The target was a YppE family protein from Peribacillus tepidiphilus: MDYENVRSATNDLIRLNNRCNEIFEETRRNDKEPDFYQQVKPFADEVQGTSEKWLELMGNWIKKENPRYIHLIQCIQTVENLNMIAVQAFYPKTSYNRFKSHYQSVDFQLKNILKHVSDCVHGN

The starting binder was this nanobody, numbered sequentially along its chain: QVQLQESGGGLVQAGGSLRLSCAASGTSVSRNIMGWYRQAPGKEREFVATISKLGIIVYADSVKGRFTISRDNAKNTVYLQMNSLKPEDTAVYYCAVFEFTEGGDPDALAYWGQGTQVTVSS

In silico complex, binder last:
Amino acid sequence: MDYENVRSATNDLIRLNNRCNEIFEETRRNDKEPDFYQQVKPFADEVQGTSEKWLELMGNWIKKENPRYIHLIQCIQTVENLNMIAVQAFYPKTSYNRFKSHYQSVDFQLKNILKHVSDCVHGN
Amino acid sequence: QVQLQESGGGLVQAGGSLRLSCAASGTSVSRNIMGWYRQAPGKEREFVATISKLGIIVYADSVKGRFTISRDNAKNTVYLQMNSLKPEDTAVYYCAVFEFTEGGDPDALAYWGQGTQVTVSS
Repeated sequence: MDYENVRSATNDLIRLNNRCNEIFEETRRNDKEPDFYQQVKPFADEVQGTSEKWLELMGNWIKKENPRYIHLIQCIQTVENLNMIAVQAFYPKTSYNRFKSHYQSVDFQLKNILKHVSDCVHGN
Repeated sequence: QVQLQESGGGLVQAGGSLRLSCAASGTSVSRNIMGWYRQAPGKEREFVATISKLGIIVYADSVKGRFTISRDNAKNTVYLQMNSLKPEDTAVYYCAVFEFTEGGDPDALAYWGQGTQVTVSS
């Protein structure tokens, strides 16, 4: 039960991270400054709220299960990177290489967490 | 070379307050995740609080509402204000910095201070 909540919330963040990348690709094609209140803020607020809930779930799960390969510090960094790129994705001036590096790092970490959450269920 | 120096520990009566300081050199408190951990005798080191680069703050449940983490970027210093202290808060308190490479490495380099003793008497 606890692992299903963590797993579901982690998948939500993977989907939001993928949405960040889609927005970024669209921004680069259109080369237009965003409307902050109509475009940036609603998405950024969704990412912030969802990632805060995920971080709370991860903190509780890590304390309860004491997993070997998942540390709270990495979860905090992942949330920070995701919230940063959720805003940066809308701006044409954002560095392609830096954006992609953060996007890929978030994707890697979230998928790694999914894997180890499944392993803890099986007694790994 | 990264160095962290804690100060502000001591003996205090239950219900009292202490403010711990962590002066950093060789790293930036504003560009890294900074944290406080503690270790009581015979127990494992436990998480107390962190503050991230963007100001995301996390507390352990046992200290939430009583402790406040903050930083002063100009002094390159992190603080832990501890109010309503209890005997179970007695521990050596450690400052930590967690350095991530920008956008690349999922693992942090962790650096620790020497610790400062906090003793809360009944």

All the structures and binding outcomes here were predicted by computer, and none was measured in an assay.

## Mutant 1: A108Y

We begin in the binder's CDR3, where A108, which had no lasting contact with the target, became tyrosine. This was predicted to improve binding, and the mutant became the running best. The new ring lay against target I73 and Q74, probably covering a surface that alanine was too short to reach.

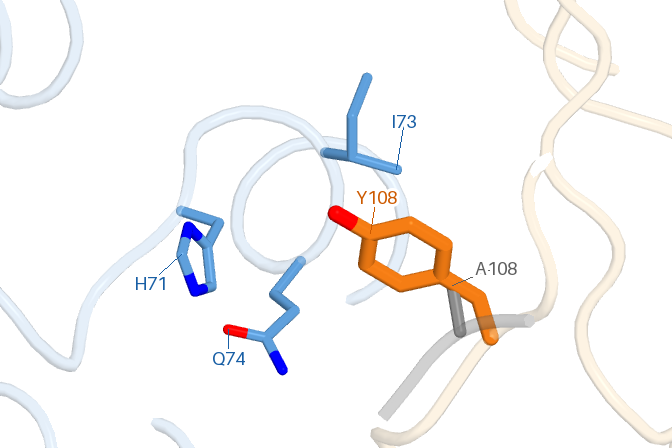
A108Y, with the old side chain in gray, the new one in orange, and target H71, I73 and Q74 in blue. In every panel, a dashed line is a polar contact in that particular model; the description keeps to bonds found in a majority of the models.

## Mutant 2: F98G

Binder F98, also in CDR3, rested on target I73. Replacing it with glycine was predicted to impair binding severely, and the edit was dropped. The mutant could not be placed reliably on the target, so we have no new contacts to inspect. Losing the ring may have left a cavity and loosened the loop.

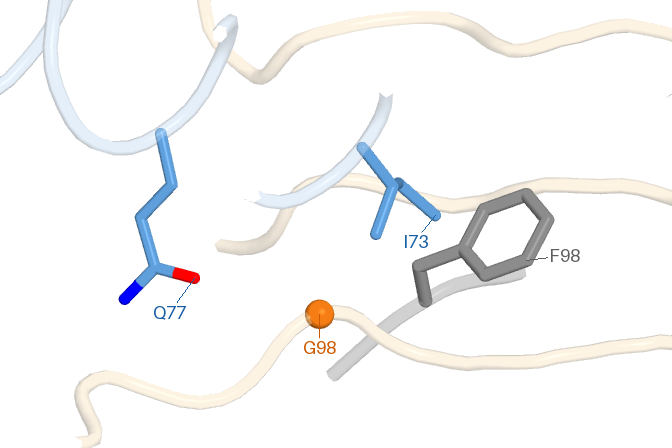
F98G beside target I73 and Q77.

## Mutant 3: P106L

Next, leucine replaced CDR3's P106, whose backbone hydrogen-bonded to target Q74. Predicted binding improved, and L106 joined Y108 in the running best. The hydrogen bond survived, while the side chain settled against target Q74, Q77 and Q109. Glutamines have polar tips but nonpolar stems, which plausibly gave leucine a suitable bed.

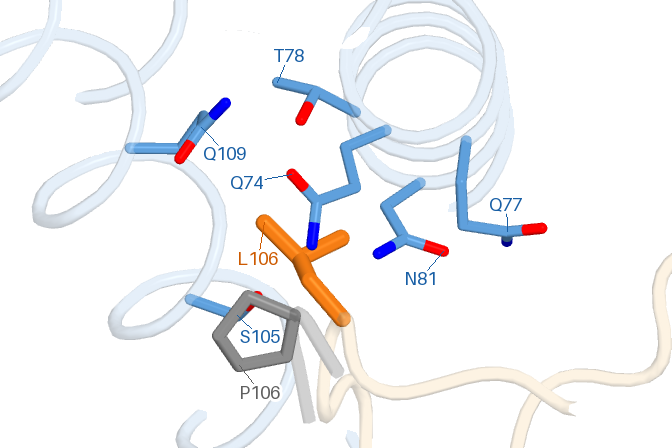
P106L among target residues including Q74, Q77 and Q109.

## Mutant 4: V58L+F100Y+D105S

In CDR2, V58 touched target L55 and I76. In CDR3, F100 lay on target I73 and Q77, and D105 grazed target S105. Editing all three was predicted to impair binding, so the running best stood.

L58 met target L55, E56 and L72 but left I76, Y100 kept only Q77, and the new serine just brushed Q77. Uncovering the target's isoleucines may have been the cost, though we cannot single out an edit.

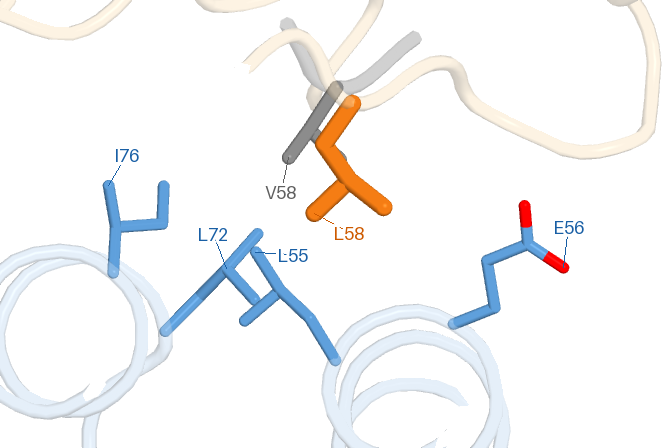
V58L with target L55, E56, L72 and I76.

## Mutant 5: I56Y+F98I+F100R

These edits changed three hydrophobic binder residues: CDR2's I56, which touched target V79; F98, which touched I73; and F100, which touched I73 and Q77. The combination was predicted to impair binding greatly and was set aside. No trustworthy bound arrangement emerged. Perhaps removing both rings from target I73, and putting a charge nearby, broke up a hydrophobic cluster, but Y56 could also have contributed.

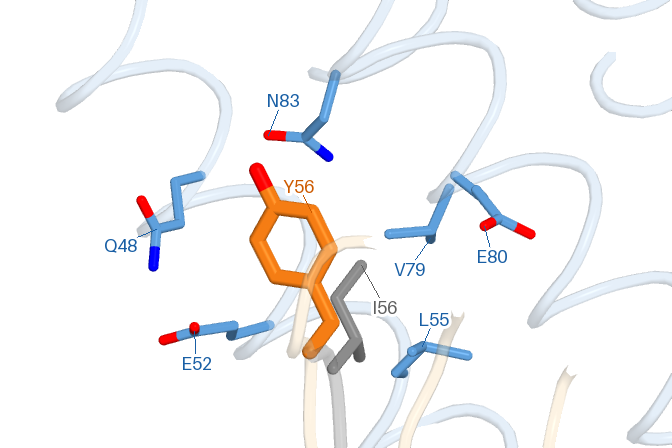
I56Y near target residues including L55, V79, E80 and N83.

## Mutant 6: Y108I

Now we return to binder Y108, which covered target I73 and Q74. With isoleucine there, predicted binding was sharply impaired, and tyrosine stayed.

I108 still touched the same residues, and binder D61 gained a salt bridge to target K63. Along the loop, however, L106 lost its hold on target Q74, and G104 lost its backbone hydrogen bond to target H102. The flat ring may have supported the loop in a way that a branched side chain could not.

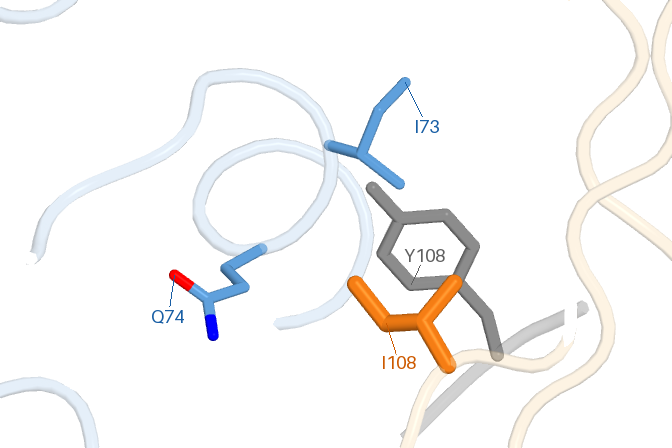
Y108I against target I73 and Q74.

## Mutant 7: I56P

Proline took the place of binder I56, the CDR2 residue leaning on target V79. The edit was predicted to impair binding and was not kept. P56 lost V79 and only skimmed target E80. Its compact ring probably lacked the reach, and may also have constrained the backbone.

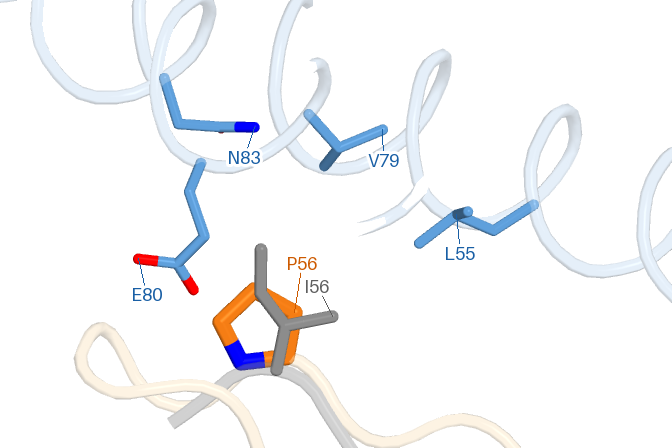
I56P with target L55, V79, E80 and N83.

## Mutant 8: L54Y+L106Y+Y108L

CDR2's L54 lay against target E80 and hydrogen-bonded to it through the backbone. Binder L106 touched target Q74, Q77 and Q109, and Y108 touched I73 and Q74. Together, the edits were predicted to impair binding heavily, and none went forward.

Y54 preserved the E80 contacts, but Y106 retained only Q109 and L108 only I73. Binder G104 also lost its hydrogen bonds to target H102 and S105. The likely trouble was a general loosening of CDR3, especially around Q74.

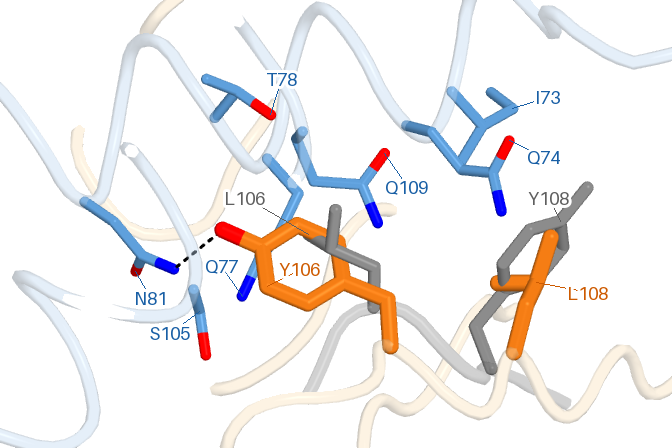
L106Y+Y108L with target residues including I73, Q74, Q77 and Q109.

## Mutant 9: S52T+E102D+G103N

In CDR2, S52 hydrogen-bonded to target E80. In CDR3, E102 formed a salt bridge with target R98, and G103 made a backbone hydrogen bond to target S101. This set was predicted to improve binding, and all three edits entered the running best.

T52 kept the hydrogen bond and also nestled against E80. D102 traded the salt bridge for backbone hydrogen bonds with target R98 and H102, while N103 held on to S101. Binder L54 and I56 gained target M84 and N83, respectively, although I33, K53 and V58 lost some contact. Threonine's extra methyl group or a better-seated CDR3 could explain the gain, but these edits were never tried separately.

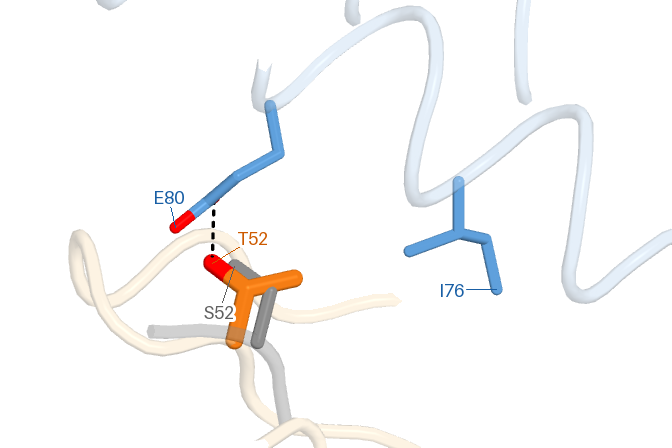
S52T beside target I76 and E80.

## Mutant 10: D105G

Binder D105, in only glancing contact with target S105, became glycine. Predicted binding was essentially unchanged, so the running best kept aspartate. G105 brushed target Q77 and S105, and the loop gained a backbone hydrogen bond from G104 to target N81 while losing that from D102 to target H102. The acidic side chain apparently contributed little.

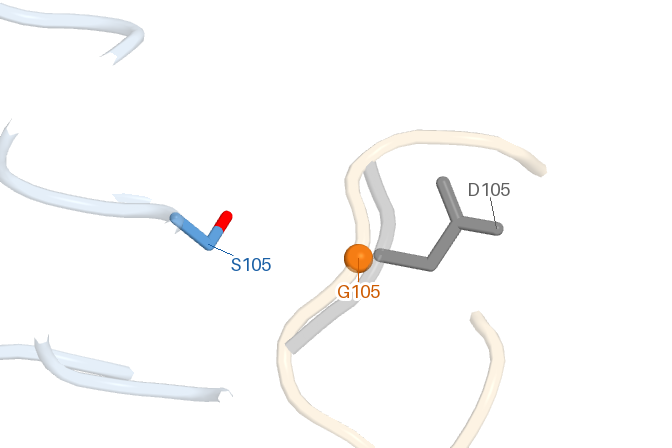
D105G near target S105.

## Mutant 11: A110S

Toward the end of CDR3, A110 had no persistent partner on the target. Serine was predicted to leave binding about the same and was not adopted. It found no partner either, presumably because this position lay too far away for a small side chain to matter.

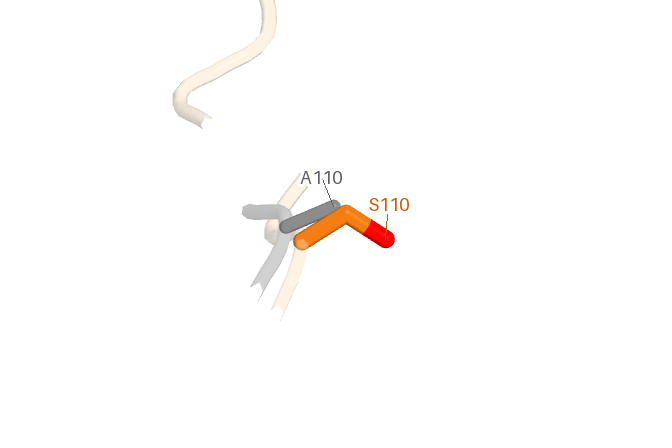
A110S, with no target residue close enough to be drawn.

## Mutant 12: K53R

Arginine replaced CDR2's K53, whose backbone hydrogen-bonded to target E80. This made no real difference to predicted binding, and lysine remained. R53 made the same bond, and binder G104 picked up one to target N81. A contact made through the backbone would be expected to tolerate such a conservative swap.

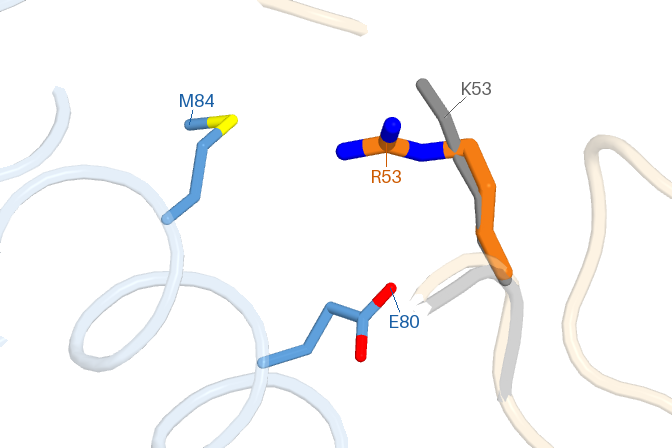
K53R with target E80 and M84.

## Mutant 13: F100L+N103G+G104Y

Within CDR3, F100 covered target I73 and Q77, while backbone hydrogen bonds tied N103 to target S101 and G104 to target H102 and S105. The mutant was predicted to impair binding and was discarded.

Y104 spread over target Q104, S105 and F108, keeping the bond to S105 but not to H102. Meanwhile, L100 let go of I73 and G103 lost steady contact. The newly covered surface seemingly failed to repay those losses.

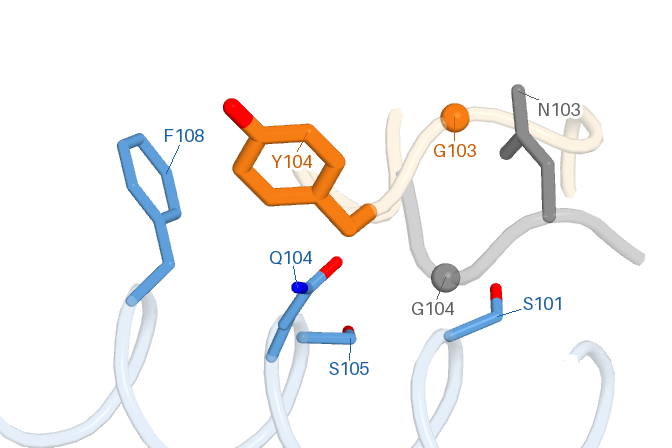
N103G+G104Y with target S101, Q104, S105 and F108, the old binder superimposed on the new pose.

## Mutant 14: F100L

Here F100L came alone, removing the binder's ring from target I73 and Q77. It was predicted to impair binding severely, so phenylalanine stayed. Leucine again reached Q77 but not I73, and binder I56 came away from target V79 and N83. Since tyrosine had also missed I73, phenylalanine seemed particularly suited to spanning this spot. The milder loss in the previous mutant suggests that its other edits partly compensated.

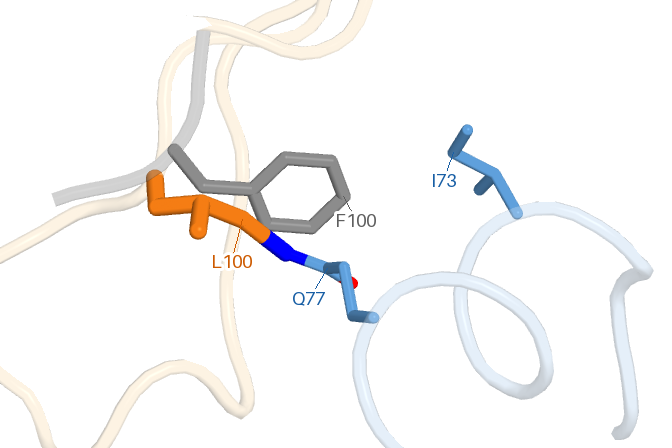
F100L against target I73 and Q77.

## Mutant 15: F98W

What about a larger ring at binder F98, which also rested on target I73? With tryptophan, predicted binding held roughly level, and the running best was unchanged. W98 still touched I73, and binder G104 gained a backbone hydrogen bond to target N81. Either aromatic ring probably supplied the bulk that glycine had lacked.

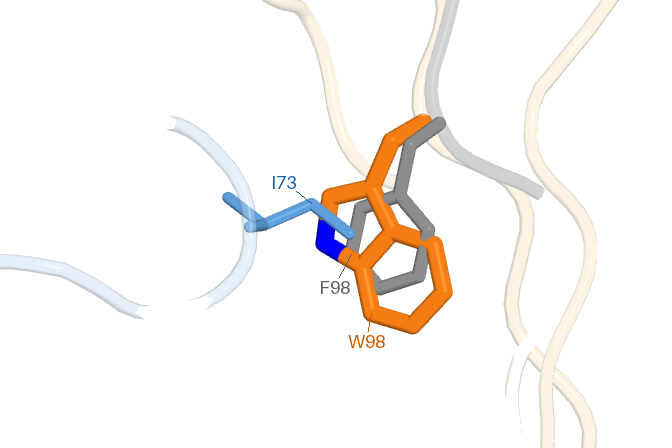
F98W beside target I73.

## Mutant 16: L54I+L106W+Y108F

By now, binder L54 touched target E80, N83 and M84. Binder L106 sat on target Q74, Q77 and Q109, and Y108 on I73 and Q74. Predicted binding was impaired by these edits, and they were left behind.

I54 lost M84, W106 exchanged Q77 for target N112 and I113, and F108 added target H71. Backbone hydrogen bonds from N103 to target S101 and from G104 to target H102 disappeared. Bulky tryptophan may have displaced the loop, though its effect was not isolated.

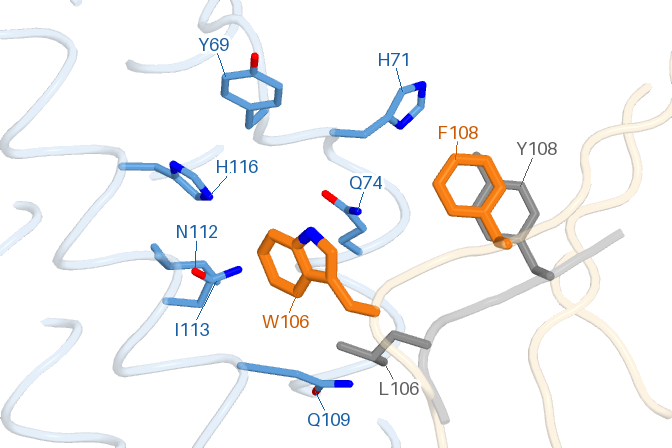
L106W+Y108F with target residues including H71, Q74, Q109, N112 and I113.

## Mutant 17: T52L

Back in CDR2, leucine replaced T52, which both touched and hydrogen-bonded to target E80. That was predicted to impair binding, and threonine was retained. L52 contacted target I76, V79 and E80, but had no hydroxyl to offer the carboxylate. It may also have crowded its neighbors, since binder I56 lost V79 and V58 lost I76.

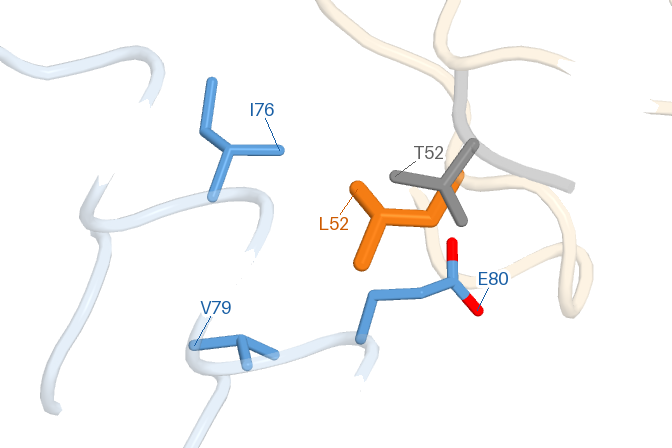
T52L with target I76, V79 and E80.

## Mutant 18: G104S

Binder G104 made backbone hydrogen bonds to target H102 and S105. Giving it a serine side chain was predicted to impair binding, so glycine stayed. S104 merely grazed target Q77 and S105, and neighboring D102 and N103 lost backbone bonds despite some new contacts along the loop. Glycine probably allowed a close approach or a backbone shape that serine disfavored.

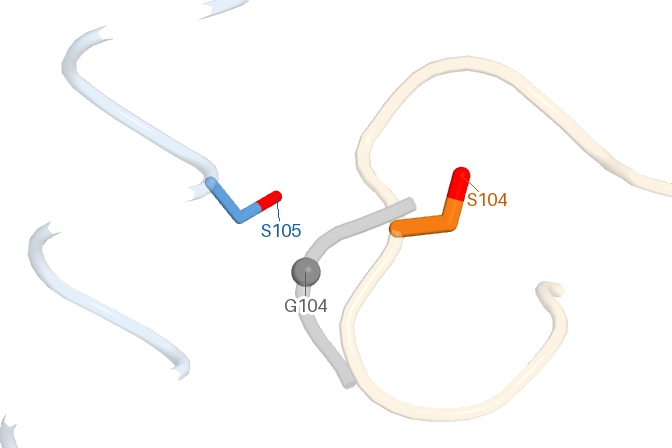
G104S near target S105, the old binder superimposed on the new pose.

## What the predictions favored

The best design overall carried S52T+E102D+G103N+P106L+A108Y. It had a confidently modelled interface and was predicted to bind far better than the starting nanobody.

Its sequence was: QVQLQESGGGLVQAGGSLRLSCAASGTSVSRNIMGWYRQAPGKEREFVATITKLGIIVYADSVKGRFTISRDNAKNTVYLQMNSLKPEDTAVYYCAVFEFTDNGDLDYLAYWGQGTQVTVSS

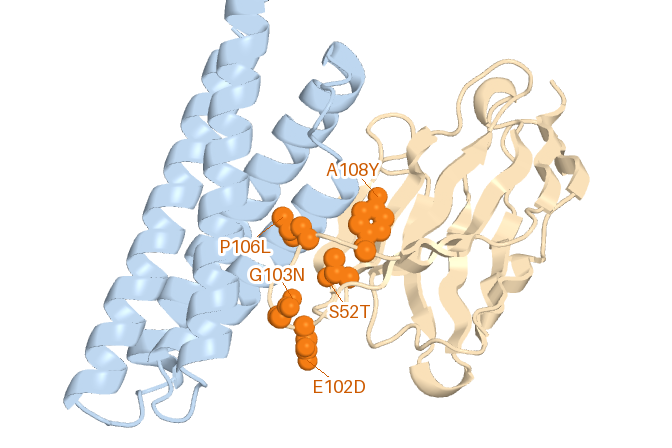
The final complex, with the target in pale blue, the binder in pale orange, and side chains that differ from the start as orange spheres.

So what did this target want from a binder? Above all, the predictions favored hydrophobic cover for the helical surface around target I73, Q74 and Q77. On the binder, that meant phenylalanine at 100, phenylalanine or tryptophan at 98, leucine at 106 and tyrosine at 108, alongside I33 from CDR1.

Around target E80, they favored a small hydroxyl-bearing residue at binder position 52 and backbone hydrogen bonds from 53 and 54. Nearby, aliphatic L54, I56 and V58 covered target M84, V79 and I76, respectively. Along the target helix from R98 to S105, the favored contacts were backbone hydrogen bonds with binder residues 102 to 104, with glycine at 104.

The edits tried alone at binder positions 53, 105 and 110 were tolerated but offered no gain. The predictions argued against removing the rings at 98, 100 or 108, and against leucine at 52, proline at 56 or a side chain at 104. Large aromatics at 106 also fared poorly, though they were only tried together with other edits.